The target is an NADPH-dependent FMN reductase: MKKFLPILFIMPFLIGIANAQTTIKQSMERSDKISKILVVYYSHTGNTREIAKQIQAAVGGDIFAIEPLKPYPSEYRKTTEQAKKEITAGFKPEIKSGVANIKDYDTVFIGSPCWWSTIAPPVATFLSKHDLSGQTIIPFMTHGGSGLGHSVSDITKLAPKATIKTGRAFYGSSAPSAKEDVEEWLKDMAK

The starting binder is a 64-residue minibinder: MKGLTPEERKELERDEAILEVQQEVLEEYSRLVKEGKATKEIRKAYEDALKILAKALGGKVVSM

Backbone model:
């Protein structure tokens, strides 16, 4: 009598195990589709940082500030001339740190002020020191009228095995009020 | 200035004058945004001016 009842009790248990295994598999598949996001930026006076924070607020994920070992001058003309020299020479200034676990991310936003129609040199250093093969890069720029310039082309040269999205430029002067523009851009990319 | 032709000196002086105007436009735009006075029409006017100035400089500018 006790041995014949176990079969009847085991069938609901086996169905429960099969349902749990199916639920775990579906949960793992949904987890595997969740993009792990990193927002990386260099900012000189904070405008690019503001856009980076608005992106992170909208999409979640981690954030990382690129810090050059030697700061750029605060004065506009001195910054413009140093940027000219460094970009023309292809100089990659030392940065204080990187992202050791960068391969854990599926999508990496790369933010820079637009300097001489391209990314700032510390961003070039970051890209040259990290292997982004197989990952998606989404550029974002702050600018004073140059838009993206040739920043996307230069990022592609530095990360040739990544998937590089079109990106977007934002006026640095209006960065504090860019939240809706950032959200609209990110919504349009998700379509 | 040493080693510059007269034409090169004139172009440098022109570019420096345009850069000063651009910096003033950037600073005023930033001020209006900070003060909450950058209406849609004001933003367009300042952004159109900045686009013209950056084009005139051939992209020889930095965003701070």
């Amino acid at each position: 009598m006790k041995k014949f009842l176990p079969i009847l009790f085991i069938m609901p248990f086996l169905i429960g195990i099969a349902n749990a295994q199916t639920t775990i598999k579906q949960s793992m598949e949904r987890s595997d589709k969740i993009s792990k996001i990193l927002v990386v930026y260099y900012s000189h006076t904070g405008n690019t940082r503001e856009i980076a924070k608005q992106i992170q607020a909208a999409v979640g994920g981690d954030i990382f500030a690129i810090e050059p070992l030697k700061p750029y001058p605060s004065e506009y003309r001195k910054t413009t001339e140093q940027a000219k020299k460094e970009i023309t020479a292809g100089f990659k200034p030392e940065i204080k740190s990187g992202v050791a676990n960068i391969k854990d991310y599926d999508t990496v936003f790369i933010g820079s002020p637009c300097w001489w129609s391209t990314i700032a040199p510390p961003v070039a250093t970051f890209l040259s020191k990290h292997d982004l093969s197989g990952q998606t890069i989404i550029p974002f720029m702050t600018h004073g009228g140059s838009g993206l310039g040739h920043s996307v082309s230069d990022i592609t040269k530095l990360a040739p095995k990544a998937t590089i999205k079109t990106g977007r430029a934002f006026y640095g002067s209006s960065a504090p009020s860019a939240k809706e523009d950032v959200e609209e851009w990110l919504k349009d990319m998700a379509k | 200035m040493k080693g510059l032709t007269p034409e090169e000196r004139k172009e440098l002086e022109r570019d420096e004058a345009i850069l000063e105007v651009q910096q003033e436009v950037l600073e005023e735009y930033s001020r209006l945004v900070k003060e909450g006075k950058a209406t849609k029409e004001i933003r367009k006017a300042y952004e159109d001016a900045l686009k013209i100035l950056a084009k005139a400089l051939g992209g020889k500018v930095v965003s701070m």

The site on the target combines a helical patch (Y76, R77, T79, T80), short strand segments (P113 to W115, T142, H143, Y171) and nearby loops, including H44–T45, W116–S117, G144–G145 and S173–S174. The binder lays two helices across this surface, and its C-terminal tail, G59 to M64, makes backbone hydrogen bonds along the target's C114 to S117. All structures and effects described here come from computation, and none has been measured in the lab.

The first candidate, V62→I, is predicted to bind more tightly than the starting design. In the binder's tail, valine sits against the target's Y76, T80 and W115, with a backbone hydrogen bond to Y76. Isoleucine keeps all of this and also reaches T79, while the binder's first helix makes more contact with Y76 and R77. The extra carbon probably fills spare room without giving up the β-branched shape. This becomes the running best.

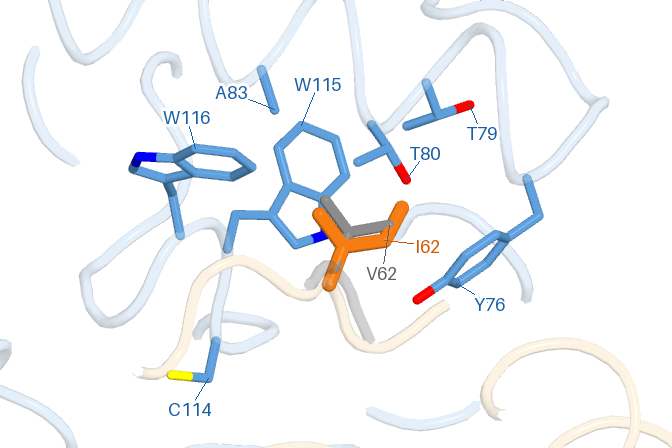
V62→I near target Y76, T79, T80 and W115, with the old side chain in gray, the new one in orange and target residues in blue. Throughout, dashed lines are the polar contacts of just the one model drawn; the description keeps to bonds found in a majority of the models.

Next door, S63→D brings a predicted gain. Serine hydrogen-bonds to the backbone of target T142 and rests against H143. Aspartate hydrogen-bonds to N47 and T142 and fits against P113, T142 and H143, preserving the backbone bonds to C114 and W115. A short carboxylate seems well matched to the polar groups here. The mutation is carried forward alongside I62.

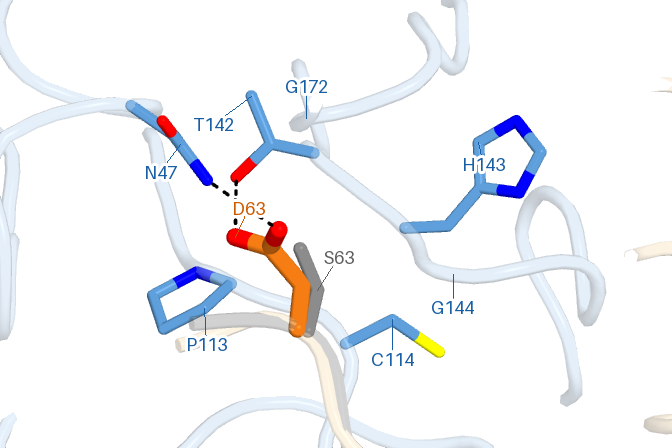
S63→D among target N47, P113, C114, T142 and H143.

At the tip of the tail, M64→Q is predicted to weaken binding sharply. Methionine lies against the target's H44, T45, Y76 and T79, and its backbone hydrogen-bonds to T45. Glutamine only grazes its neighbours and loses those bonds. The two are similar in length, so the likely problem is polarity: an amide is costly to take out of water unless it finds partners. M64 stays.

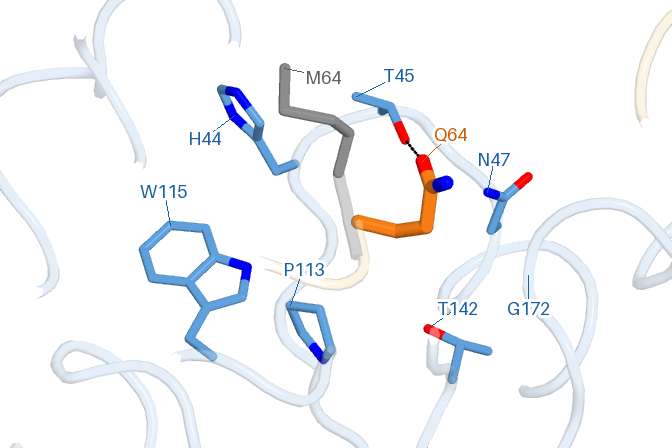
M64→Q with target H44, T45, N47, P113 and T142.

L50→M, in the binder's second helix, gives a large predicted loss. Leucine sits against the ring of target Y171, whereas methionine merely brushes G144 and G145. The first helix shifts too, with L19 and Q23 leaving Y76 and Q22 losing its bond to G144, and new contacts elsewhere don't compensate. Leucine's compact, branched shape may help seat both helices, so hydrophobicity alone isn't enough.

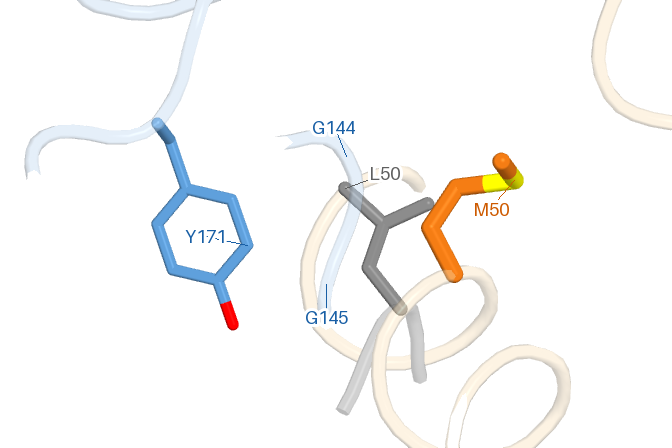
L50→M beside target G144, G145 and Y171.

Q23→I, in the first helix, is predicted to strengthen binding. Glutamine touches target Y76, and isoleucine touches both Y76 and R77. The binder's E20 also gains a salt bridge to R77, although L19 loses contact with R77 and L26 with Y76. A nonpolar side chain plausibly suits the tyrosine ring and the aliphatic stem of the arginine. The running best now carries I23, I62 and D63.

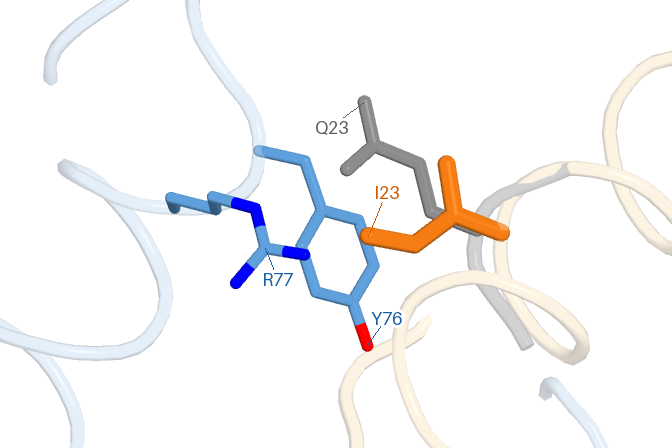
Q23→I next to target Y76 and R77.

With E47→P, the binder is predicted to bind far more weakly. This second-helix glutamate lies against target Y171 and hydrogen-bonds to it through its backbone. The proline variant can't be placed reliably on the target, so there are no new contacts to compare. Proline lacks a backbone NH and tends to distort helices, which could contribute, but so could simply losing the glutamate.

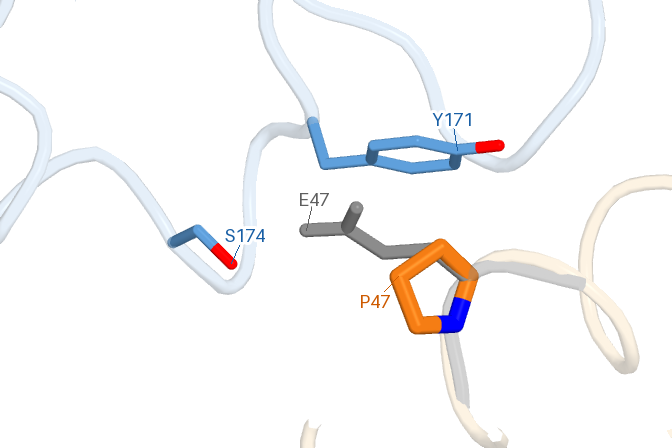
E47→P near target Y171 and S174.

The reversion D63→S comes out as a predicted loss. Serine keeps the backbone bonds to target C114 and W115, touches P113 and H143, and bonds to the backbone of T142, but it lacks aspartate's hydrogen bond to N47. This agrees with the earlier comparison and suggests that the carboxylate adds something beyond the backbone pairing. D63 is retained.

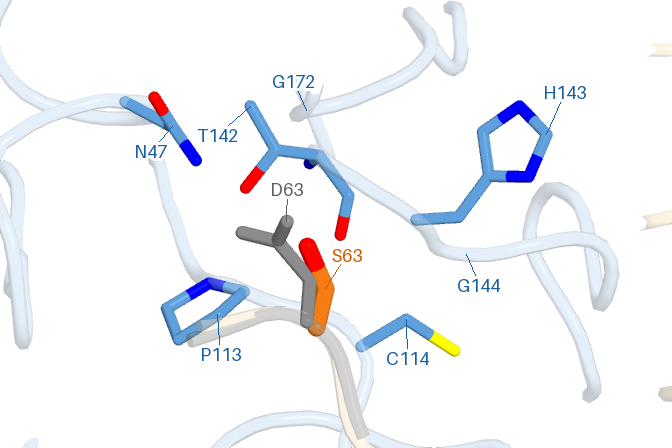
D63→S with target N47, P113, C114, T142 and H143.

I62→M is predicted to weaken binding considerably. Methionine keeps isoleucine's contacts with the target's Y76, T79, T80 and W115 and extends to A83 and W116, while the binder's D63 loses touch with P113. Reaching more residues doesn't guarantee a better fit. Taking valine, isoleucine and methionine together, this pocket seems to prefer a β-branched side chain that fills it, and a longer, more flexible one may disturb the tail.

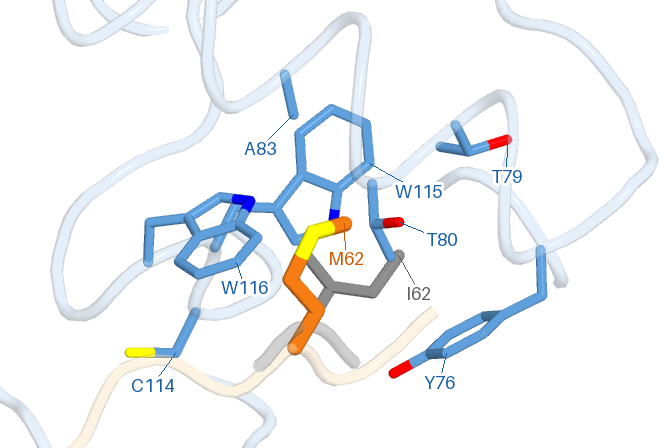
I62→M among target Y76, T79, T80, A83, W115 and W116.

L19→K leaves predicted binding about the same. The first-helix leucine touches target Y76, whereas lysine puts its positive charge near R77, and the binder's Q22 loses its bond to G144. Both changes look unfavorable, so the contacts don't explain the tolerance. The running best keeps L19.

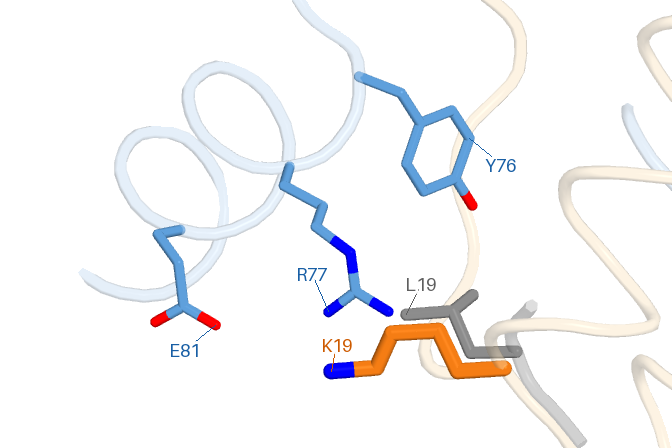
L19→K near target Y76, R77 and E81.

Further along that helix, Y29→M produces a large predicted loss. Tyrosine rests against the target's S173 and S174, while methionine finds no lasting contact. Farther away, the binder's E16 and E20 lose their salt bridges to R77 and L19 leaves Y76, though R43 gains a bond to the backbone of S177. The broad, rigid ring may hold the whole helix in position.

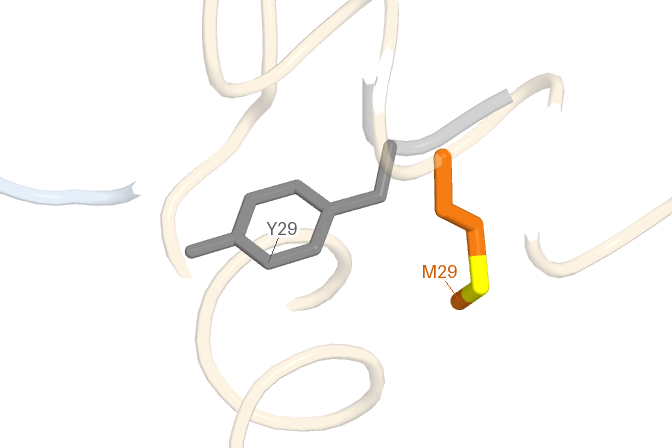
Y29→M, with the old binder laid onto the new pose and no target residue close enough to be drawn.

For E20→D, predicted binding is essentially unchanged. Both acids form a salt bridge from the first helix to target R77, and the binder's L19 picks up contact with R77 as well. The arginine is probably flexible enough to meet either length of side chain. E20 stays.

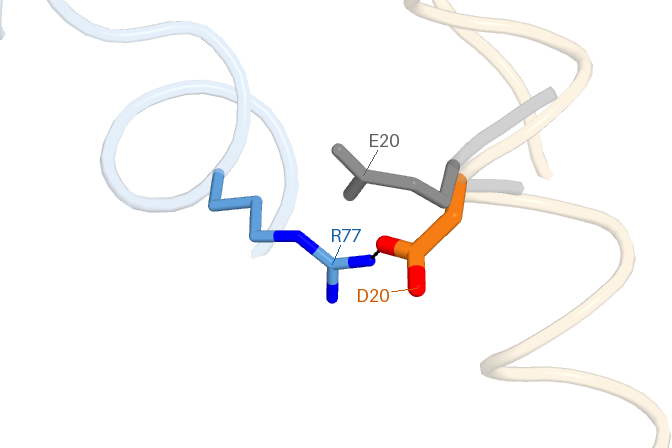
E20→D beside target R77.

K51→N makes little difference to predicted binding. The second-helix lysine only skims the target's G145 and Y171, and asparagine makes a hydrogen bond to the backbone of G145. A bond at the edge of an interface may do little more than replace one to water. The mutation isn't carried forward.

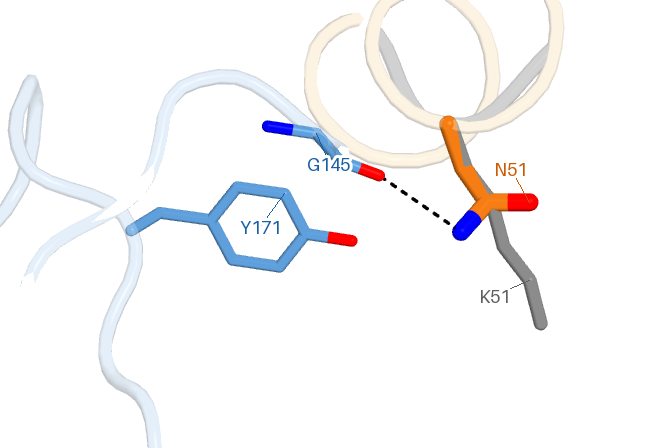
K51→N with target G145 and Y171.

The charge reversal E16→K is predicted to bind about as tightly as the running best. Glutamate forms a salt bridge from the first helix to target R77, and lysine has no persistent contact with the target. That bridge apparently contributes little, perhaps because it is exposed and the binder's E20 also pairs with R77. E16 is kept.

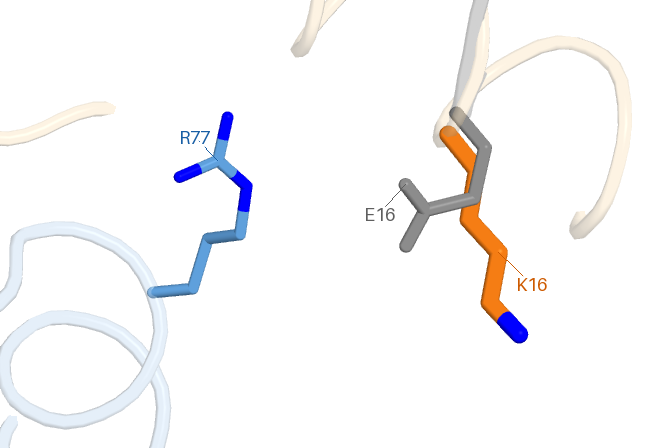
E16→K near target R77.

Another charge reversal, E47→K, gives a steep predicted loss. Glutamate's contact and backbone bond with target Y171 give way to a binder whose position is too uncertain to interpret. Lysine is comfortable in helices, so helix breaking can't account for both replacements tried here. The glutamate itself seems to matter, though the contacts don't reveal why.

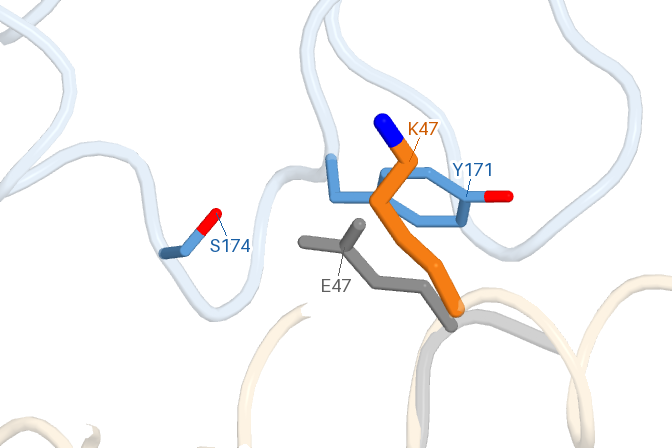
E47→K near target Y171 and S174, with the variant laid onto the earlier design's pose.

D63→L is predicted to bind much more weakly. Aspartate's bonds to target N47, T142 and C114 disappear, and leucine instead occupies the Y76, T79, T80 and W115 pocket that held the binder's I62. I62 moves to H143 and G144, and the first helix loses contacts with Y76, R77 and G144. The tail appears to slip out of register, presumably because leucine prefers the hydrophobic pocket to the polar spot that accepts serine or aspartate.

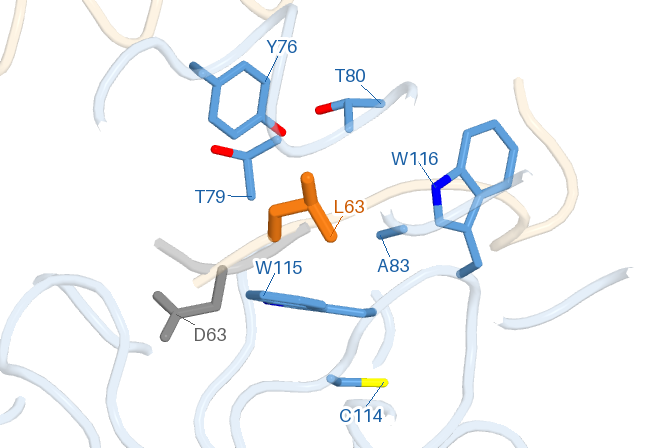
D63→L with target Y76, T79, T80, C114, W115 and W116.

The best design overall is Q23→I/V62→I/S63→D, which has a confidently modelled interface and is predicted to bind far more tightly than the start: MKGLTPEERKELERDEAILEVQIEVLEEYSRLVKEGKATKEIRKAYEDALKILAKALGGKVIDM

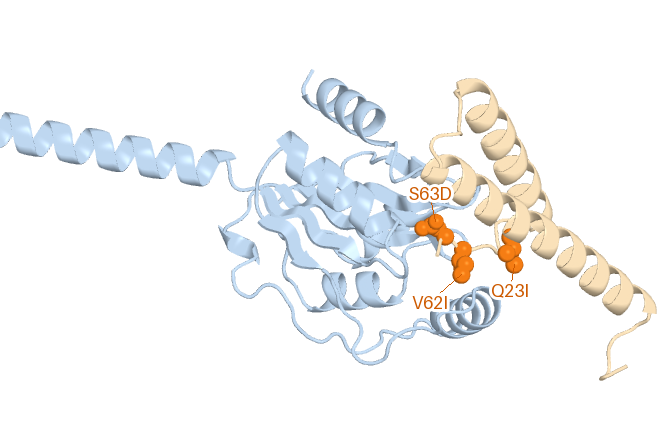
The whole final complex, with the target in pale blue, the binder in pale orange and the side chains that differ from the start as orange spheres.

Against this target, the predictions favor a tail that pairs its backbone with C114 to S117 and places distinct side chains in neighbouring pockets. Binder position 62 does best with isoleucine against the target's Y76, T79, T80 and W115. Position 63 wants a small polar residue, preferably aspartate, by N47 and T142, and position 64 favors methionine by H44 and T45.

On the binder's helices, the predictions favor nonpolar I23 against the target's Y76 and R77, aromatic Y29 against S173 and S174, and acidic E47 with branched L50 at Y171. Positions 16, 19, 20 and 51 tolerate the changes tried but gain nothing from them. The substitutions predicted to cost most are methionine at 29, 50 or 62, proline or lysine at 47, leucine at 63 and glutamine at 64.